Q: The target is a transporter from Alphaproteobacteria, possibly just one of its domains: MPQRLAHRSAADADLLSGKVVRERQIARLQADLAARASEARRIEAEVLPAAERTVALVREGFNRGGFSYLDVIEAQKVLIDARSRRLDALKAYHTHRAQLARLTGRHAALIPASETVR

The starting nanobody, numbered sequentially along its chain, is: QVQLQESGGGLVQAGGSLTLSCAVSGLISSLKIMGWFRQAPGKEREFVAAIFLPTGGTYYTDSVKGRFTISRDNAKNTVFLQMNSLKPEDTAVYYCAAVGPGDGGGFDSDSFYDYWGQGTQVTVSS

Predicted starting complex, target first:
């Protein structure tokens, strides 16, 4: 009987297997990118505003004679650290996004010629 | 999210002492200021004490200054309120609170604190 069905089934299985592997790679990278984006959003929405309020609160307590000037300086260091974490999170997100774009081939199709005129 | 759980409340005679604890869990790395508030029946919730976690710096309302001590154990993510020389007017539900990203008034206003525990009852008998 025709080996044609077995040949076609084997070739279809190889193609499907390669497609499944690529889809799993992309799904993993998309999940990693989402995690990086979520961390960046958390820093923007929660960590950085809380650090800004901490400086304001500690300064108020210092002005009322409860907190020390050292507390104010330490609160300012907390804010500086939060800003640094924000920058690090954004760098990590964009690095991961570039990695995903490279794997999907999108970066070449998404870079219009006009961006190279400068 | 942040979760706060108070413990250590109870009944005590005037002149006695109690230690309240506040266990902190969840996304706690961003928390830098925590405090205690209290609410007596029929009254507004009022500020008691605050602590700046990085230094252990403290601030107290006048009526508890010298009698209450707020402290922390950063390794256990716990804040304490040691209450000495208790008076009947200290009778209230005591709440642990933490400053977050929201907006609001000053540090002795409950609107400045975004995260709250369920409260623990302290009753001081005469």
């Amino acid at each position: 009987m025709p080996q044609r069905l077995a040949h076609r089934s084997a070739a279809d299985a190889d193609l499907l297997s390669g497609k499944v592997v690529r889809e799993r790679q992309i799904a993993r990278l998309q999940a990693d990118l989402a995690a990086r984006a979520s961390e960046a959003r958390r820093i923007e929405a929660e960590v950085l505003p809380a650090a800004e309020r901490t400086v304001a609160l500690v300064r108020e307590g210092f002005n009322r004679g409860g907190f020390s000037y050292l507390d104010v300086i330490e609160a300012q260091k907390v804010l500086i650290d939060a800003r640094s974490r924000r920058l690090d999170a954004l760098k990590a997100y964009h690095t991961h996004r570039a990695q995903l774009a490279r794997l999907t081939g999108r970066h070449a199709a998404l870079i219009p010629a006009s961006e190279t005129v400068r | 999210q942040v979760q706060l759980q108070e413990s250590g409340g109870g009944l005590v005679q005037a002149g006695g002492s109690l230690t309240l604890s506040c266990a902190v869990s969840g996304l706690i790395s961003s928390l830098k200021i925590m405090g205690w508030f209290r609410q007596a029946p029929g009254k507004e919730r009022e500020f008691v004490a605050a602590i700046f976690l990085p230094t252990g710096g403290t601030y107290y309302t006048d009526s508890v200054k010298g009698r209450f001590t707020i402290s922390r154990d950063n390794a256990k993510n716990t804040v304490f309120l040691q209450m000495n020389s208790l008076k009947p007017e200290d009778t209230a539900v005591y709440y642990c609170a933490a400053v977050g990203p929201g907006d609001g008034g000053g540090f002795d206003s409950d609107s400045f604190y975004d995260y709250w525990g369920q409260g623990t009852q302290v009753t001081v008998s005469s």

A: Every structure and binding outcome here is a computer prediction, not a measurement.

Q: Suppose S30N, F52S and D114L are introduced into the binder. What happens to binding?

A: In CDR1, S30 grazes target V47 and A50. In CDR2, F52 rests against target T54, V58, F67, D71, E74 and A75, while D114 in CDR3 forms a salt bridge with target R53. Predicted binding weakens sharply, leaving no reliable pose. Losing the broad aromatic contact or the charge pair could explain it.

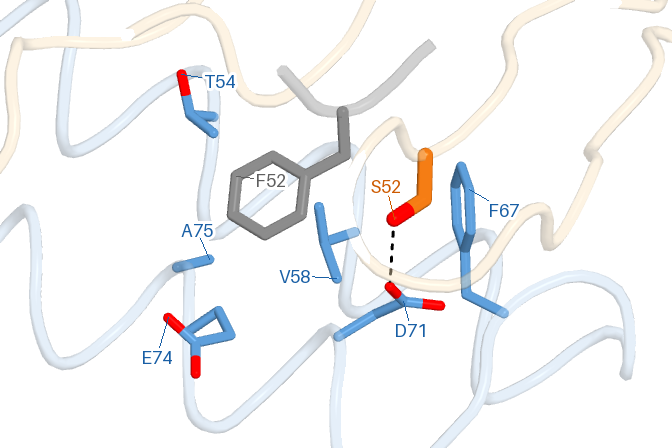
F52S beside target T54, V58, F67, D71, E74 and A75, with the old side chain gray, the new one orange and target residues blue. The close-ups each come from a single predicted structure, whose polar contacts are dashed; the text follows the consensus of the predictions, so the two can differ.

Q: Do G100W, D103E and D108W in CDR3 tend to improve or spoil binding?

A: G100 hydrogen-bonds through its backbone to target R53, which D103 brushes. D108 pairs with target R64 but lies near the like-charged E60. The mutations are predicted to spoil binding badly. W100 meets target E46 and W108 leans on R64, but these contacts apparently cannot replace the lost hydrogen bond and salt bridge.

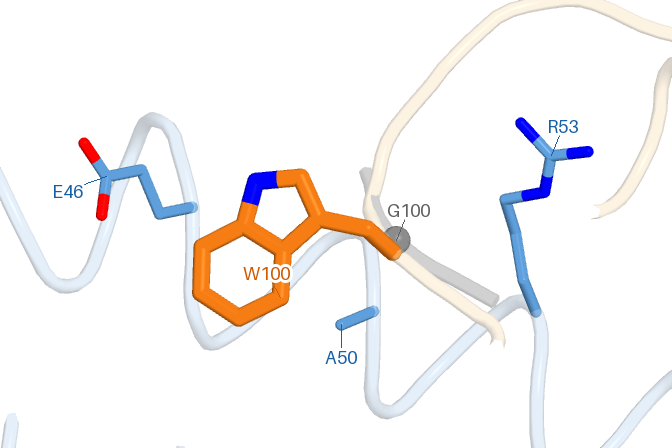
G100W with target E46, A50 and R53.

Q: Do I33H, G57A and F112Y make the binder stickier?

A: I33 sits against target T54 and L57, and G57 skims target F67 and D71. F112 contacts target R53 and L57, with a backbone hydrogen bond to R53. No, it is predicted to be far less sticky, with no dependable pose. Polar histidine may suit I33's largely nonpolar patch poorly, though this round cannot separate the mutations.

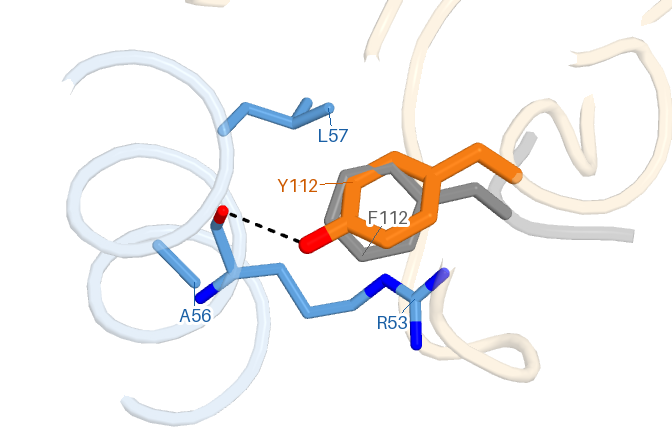
F112Y with target R53, A56 and L57.

Q: What would G100N do alone?

A: The glycine's backbone bonds to target R53. Binding would probably weaken greatly, and no convincing pose emerges. Since both asparagine and tryptophan appear in much poorer designs, the loop may need glycine's small size or unusual backbone angles.

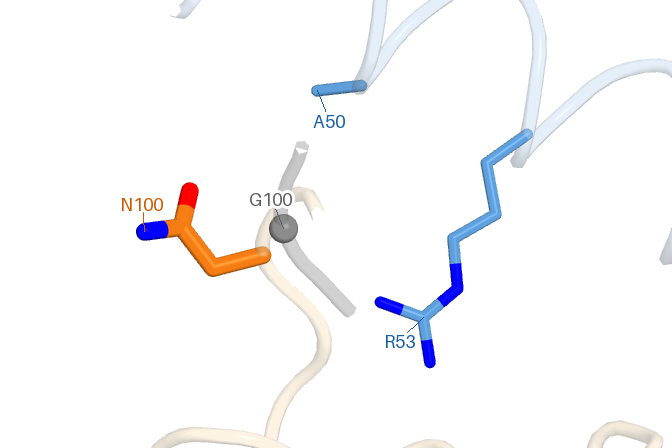
G100N with target A50 and R53.

Q: Does F112Y alone help or hurt?

A: F112 lies against target R53 and L57. The prediction is that it does neither. Tyrosine keeps both contacts and the backbone bond, so the hydroxyl seems tolerated. That points to I33H or G57A in the earlier triple mutant.

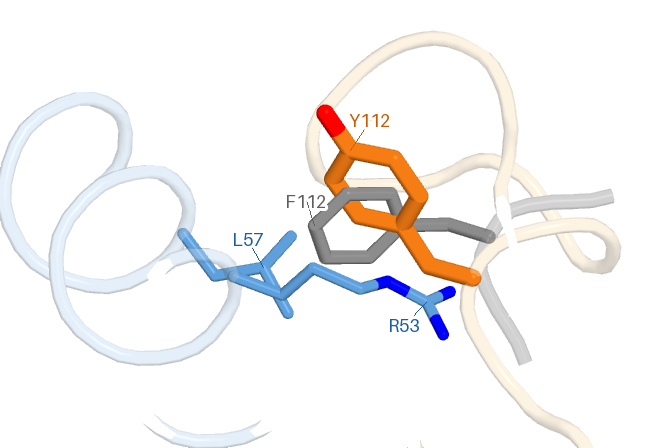
F112Y with target R53 and L57.

Q: Is the binder stickier with Y59K, G100K and G106H?

A: Y59 in CDR2 covers target G61, R64, G66 and F67. G100 bonds to target R53, and G106 grazes target E60. No, it is predicted to be much less sticky, without a settled pose. Replacing G100 may be enough, and both lysines also bring positive charge toward target arginines.

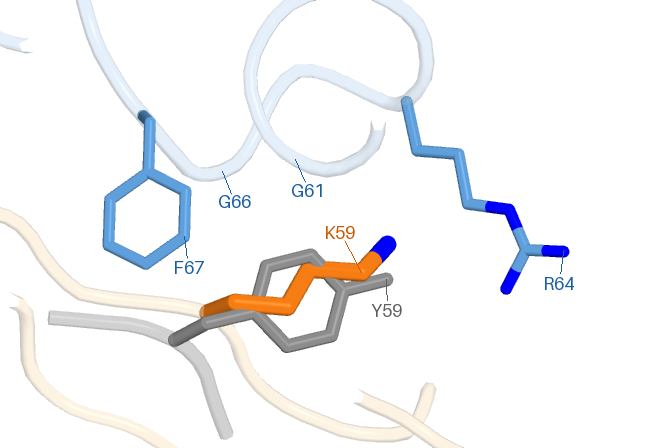
Y59K with target G61, R64, G66 and F67.

Q: Suppose the binder gets F52L, P101R and F112D. What happens?

A: F52 spans the target patch around V58 and F67, P101 touches target E46, and F112 lies on target R53 and L57. Binding would probably fall steeply, and no trustworthy pose remains. Removing two aromatic rings and a loop-stiffening proline plausibly outweighs any new charge pairing.

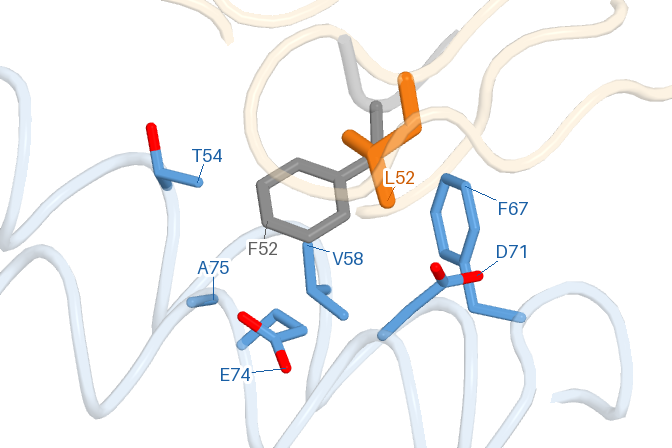
F52L with target T54, V58, F67, D71, E74 and A75.

Q: Does G102A tend to improve or spoil binding?

A: G102 is another backbone partner of target R53. The mutation spoils predicted binding severely. Alanine keeps the hydrogen bond, but binder V99 loses contact with R53. The methyl may distort the loop, although the contacts hardly explain so large a drop.

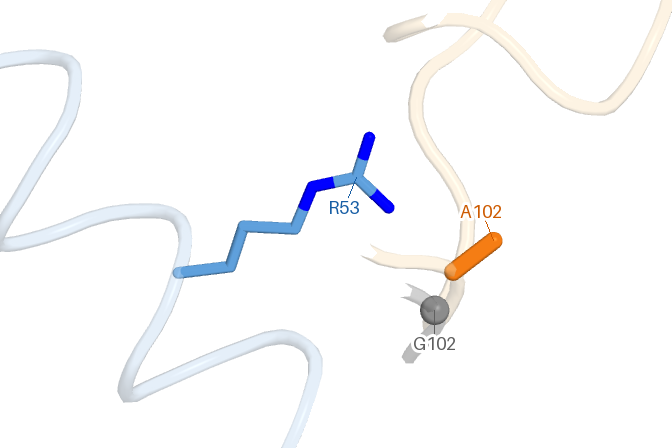
G102A with target R53.

Q: Does G57F make it stickier?

A: G57 only skims target F67 and D71. No, it is modelled as far less sticky, with no credible pose. Alanine here also belongs to a much poorer design, so CDR2 may lack room for a side chain or need glycine to turn.

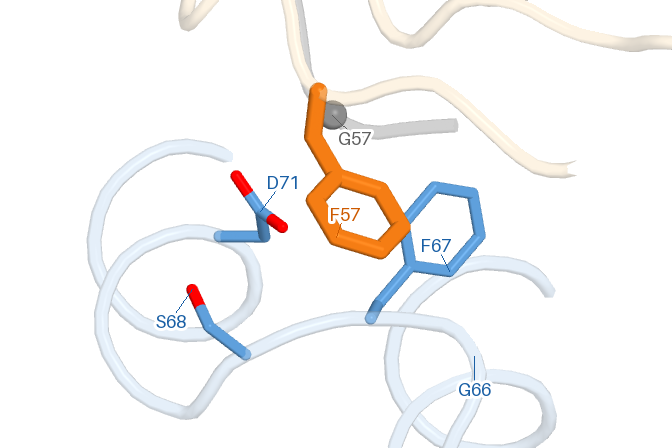
G57F with target G66, F67, S68 and D71.

Q: What would happen with F107I?

A: F107 in CDR3 lies across target L57, E60, G61 and R64, its backbone bonding to E60. Binding would likely improve, and this becomes the parent sequence. Isoleucine keeps that bond and reaches target F67. Binder G104 gains a backbone bond to target R53, while F112 leaves target L57. The smaller, branched side chain may let the loop settle more favorably.

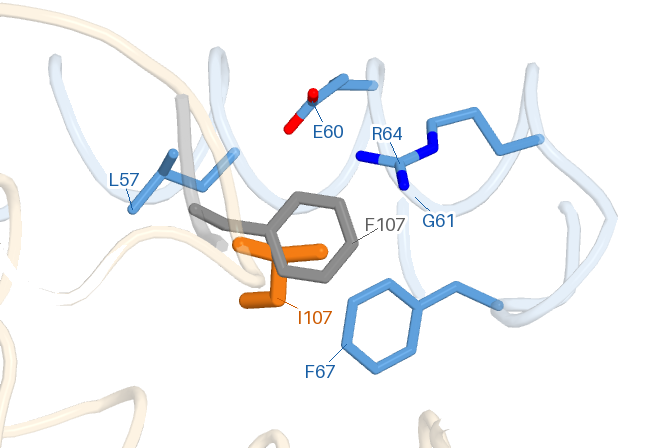
F107I with target L57, E60, G61, R64 and F67.

Q: Do G105R, D108E and F112W help or hurt?

A: G105 brushes target L57 and E60, D108 pairs with target R64, and F112 bonds to target R53. They seem to do neither in the prediction, so the parent sequence stays. E108 keeps the salt bridge, W112 keeps its bond and rests on R53, and R105 finds no steady partner. The preserved contacts may explain the tie, although binder Y59 and G104 lose hydrogen bonds to R64 and R53, respectively.

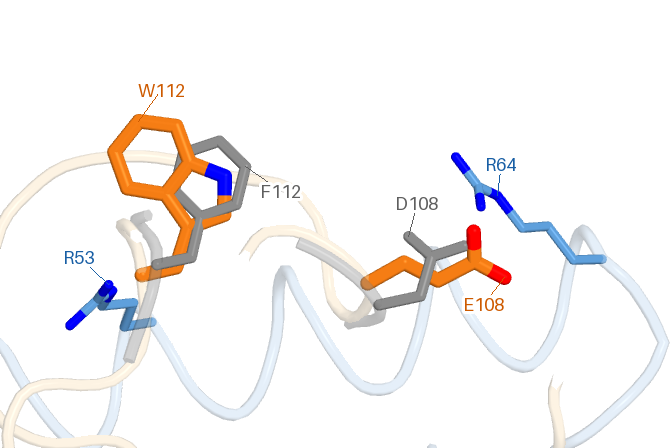
F112W and D108E with target R53 and R64.

Q: Do Y59G, V99I and G100N make it stickier?

A: Y59 covers target G61, R64, G66 and F67 and hydrogen-bonds to R64. V99 touches target R53 and L57, and G100 bonds to R53. No, predicted binding is far weaker, with no reliable pose. G100N is damaging alone in the starting design, so it may suffice, and stripping away the tyrosine ring could add to the loss.

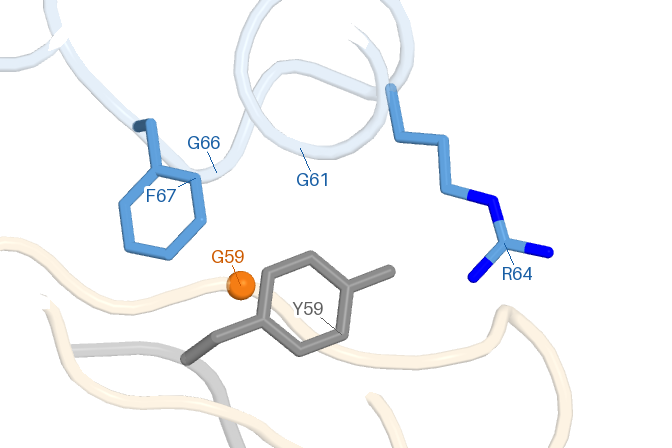
Y59G with target G61, R64, G66 and F67.

Q: Suppose G105S is introduced. What then?

A: G105 lightly touches target L57 and E60. Probably little changes in predicted binding. Serine makes the same glancing contacts, suggesting that this position, unlike 100 and 102, has room to spare.

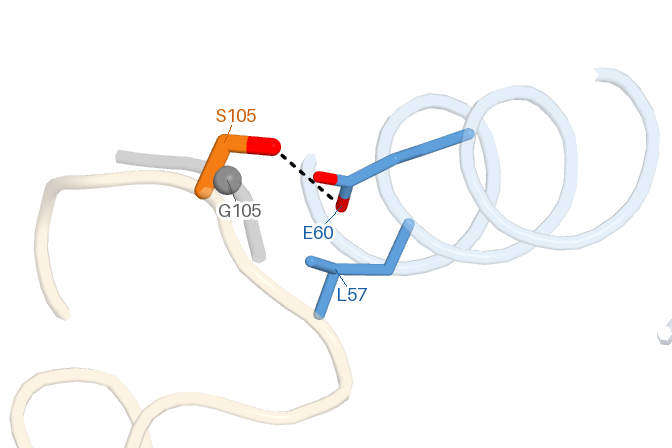
G105S with target L57 and E60.

Q: Do F52Y, P54W and G57L in CDR2 improve or spoil binding?

A: F52 fills its broad target patch, binder P54 grazes target V78, and G57 skims target F67 and D71. They are expected to spoil it badly, and no dependable pose appears. All three add bulk and may crowd the loop. Given G57F, losing that glycine could be enough.

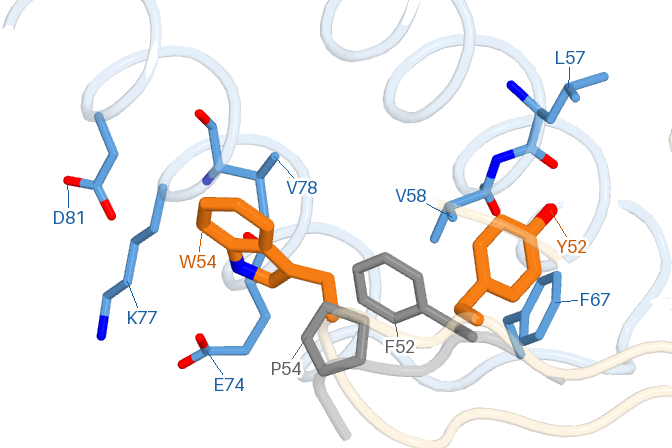
F52Y and P54W, laid onto the parent's pose, with target L57, V58, F67, E74, K77, V78 and D81.

Q: Is it stickier with V99D, G102A and I107F?

A: V99 touches target R53 and L57, G102 bonds to R53, and I107 contacts target F67 and bonds to target E60. No, it is predicted to be much less sticky and lacks a convincing pose. This repeats the damaging G102A and undoes the helpful F107I, so the effect of putting aspartate beside a leucine cannot be read separately.

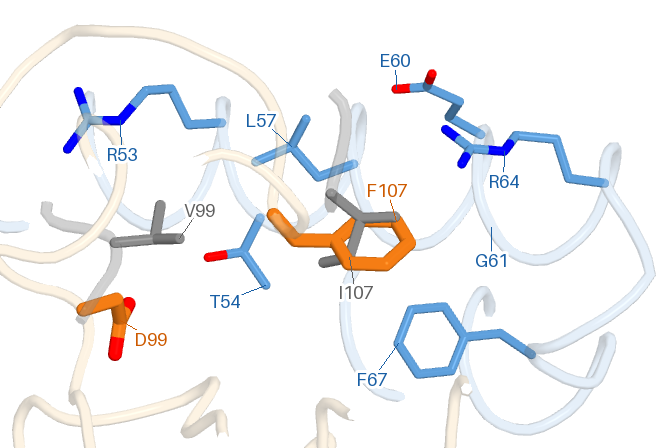
I107F and V99D with target R53, T54, L57, E60, G61, R64 and F67.

Q: What would L27F, S30T and D108N do?

A: In CDR1, L27 grazes target R42 and S30 rests on target V47, while D108 pairs with target R64. Binding would probably change little. F27 has no steady contact, T30 stays on V47, and N108 only brushes R64. The salt bridge seems dispensable, unless the other mutations offset its loss.

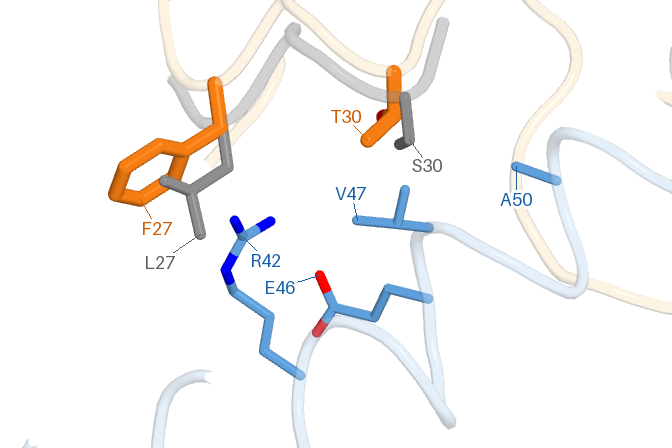
S30T and L27F with target R42, E46, V47 and A50.

Q: Do S30I, D103S and G105S tend to improve or spoil binding?

A: S30 touches target V47, D103's backbone bonds to target R53, and G105 skims target L57 and E60. They tend to improve predicted binding, giving a new parent sequence. I30 lies against V47, S103 only grazes R53, and S105 keeps its light contacts. Isoleucine may match the nonpolar valine better. G105S alone changes little, but neither of the other mutations is isolated.

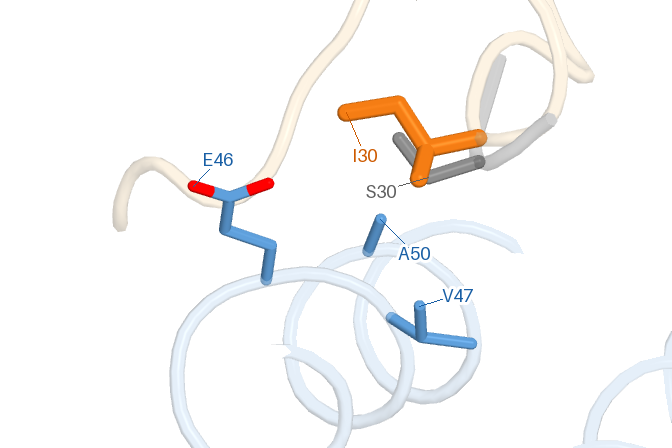
S30I with target E46, V47 and A50.

Q: Which design is best overall?

A: The one carrying S30I, D103S, G105S and F107I. It is predicted to bind far better than the start, with moderate confidence in its interface: QVQLQESGGGLVQAGGSLTLSCAVSGLISILKIMGWFRQAPGKEREFVAAIFLPTGGTYYTDSVKGRFTISRDNAKNTVFLQMNSLKPEDTAVYYCAAVGPGSGSGIDSDSFYDYWGQGTQVTVSS

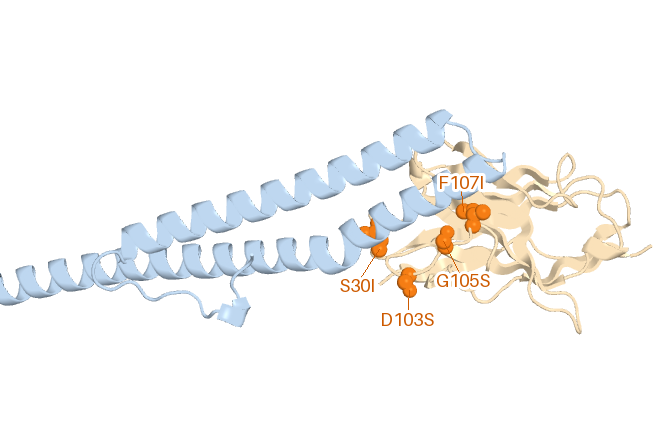
The final complex, with the target pale blue, the binder pale orange and side chains that differ from the start as orange spheres.

Q: What does this target want from a binder?

A: The predictions favor a glycine-rich CDR3 whose backbone hydrogen-bonds to target R53 through positions 100, 102, 104 and 112, and to target E60 through 106 and 107. Binder D114 adds a salt bridge to R53.

On the target's largely helical face, the best design places nonpolar I33 and V99 against L57, aromatic F52 over V58 and F67, and Y59 along G61 to F67, with T55 hydrogen-bonding to D71. These binder residues look worth keeping, though none is mutated alone. Isoleucine is favored over phenylalanine at binder position 107, and may help at 30. Position 112 accepts other aromatics, while 105 and 108 allow some variety.

Above all, the predictions argue against replacing binder G57, G100 or G102, where even a small side chain can be costly.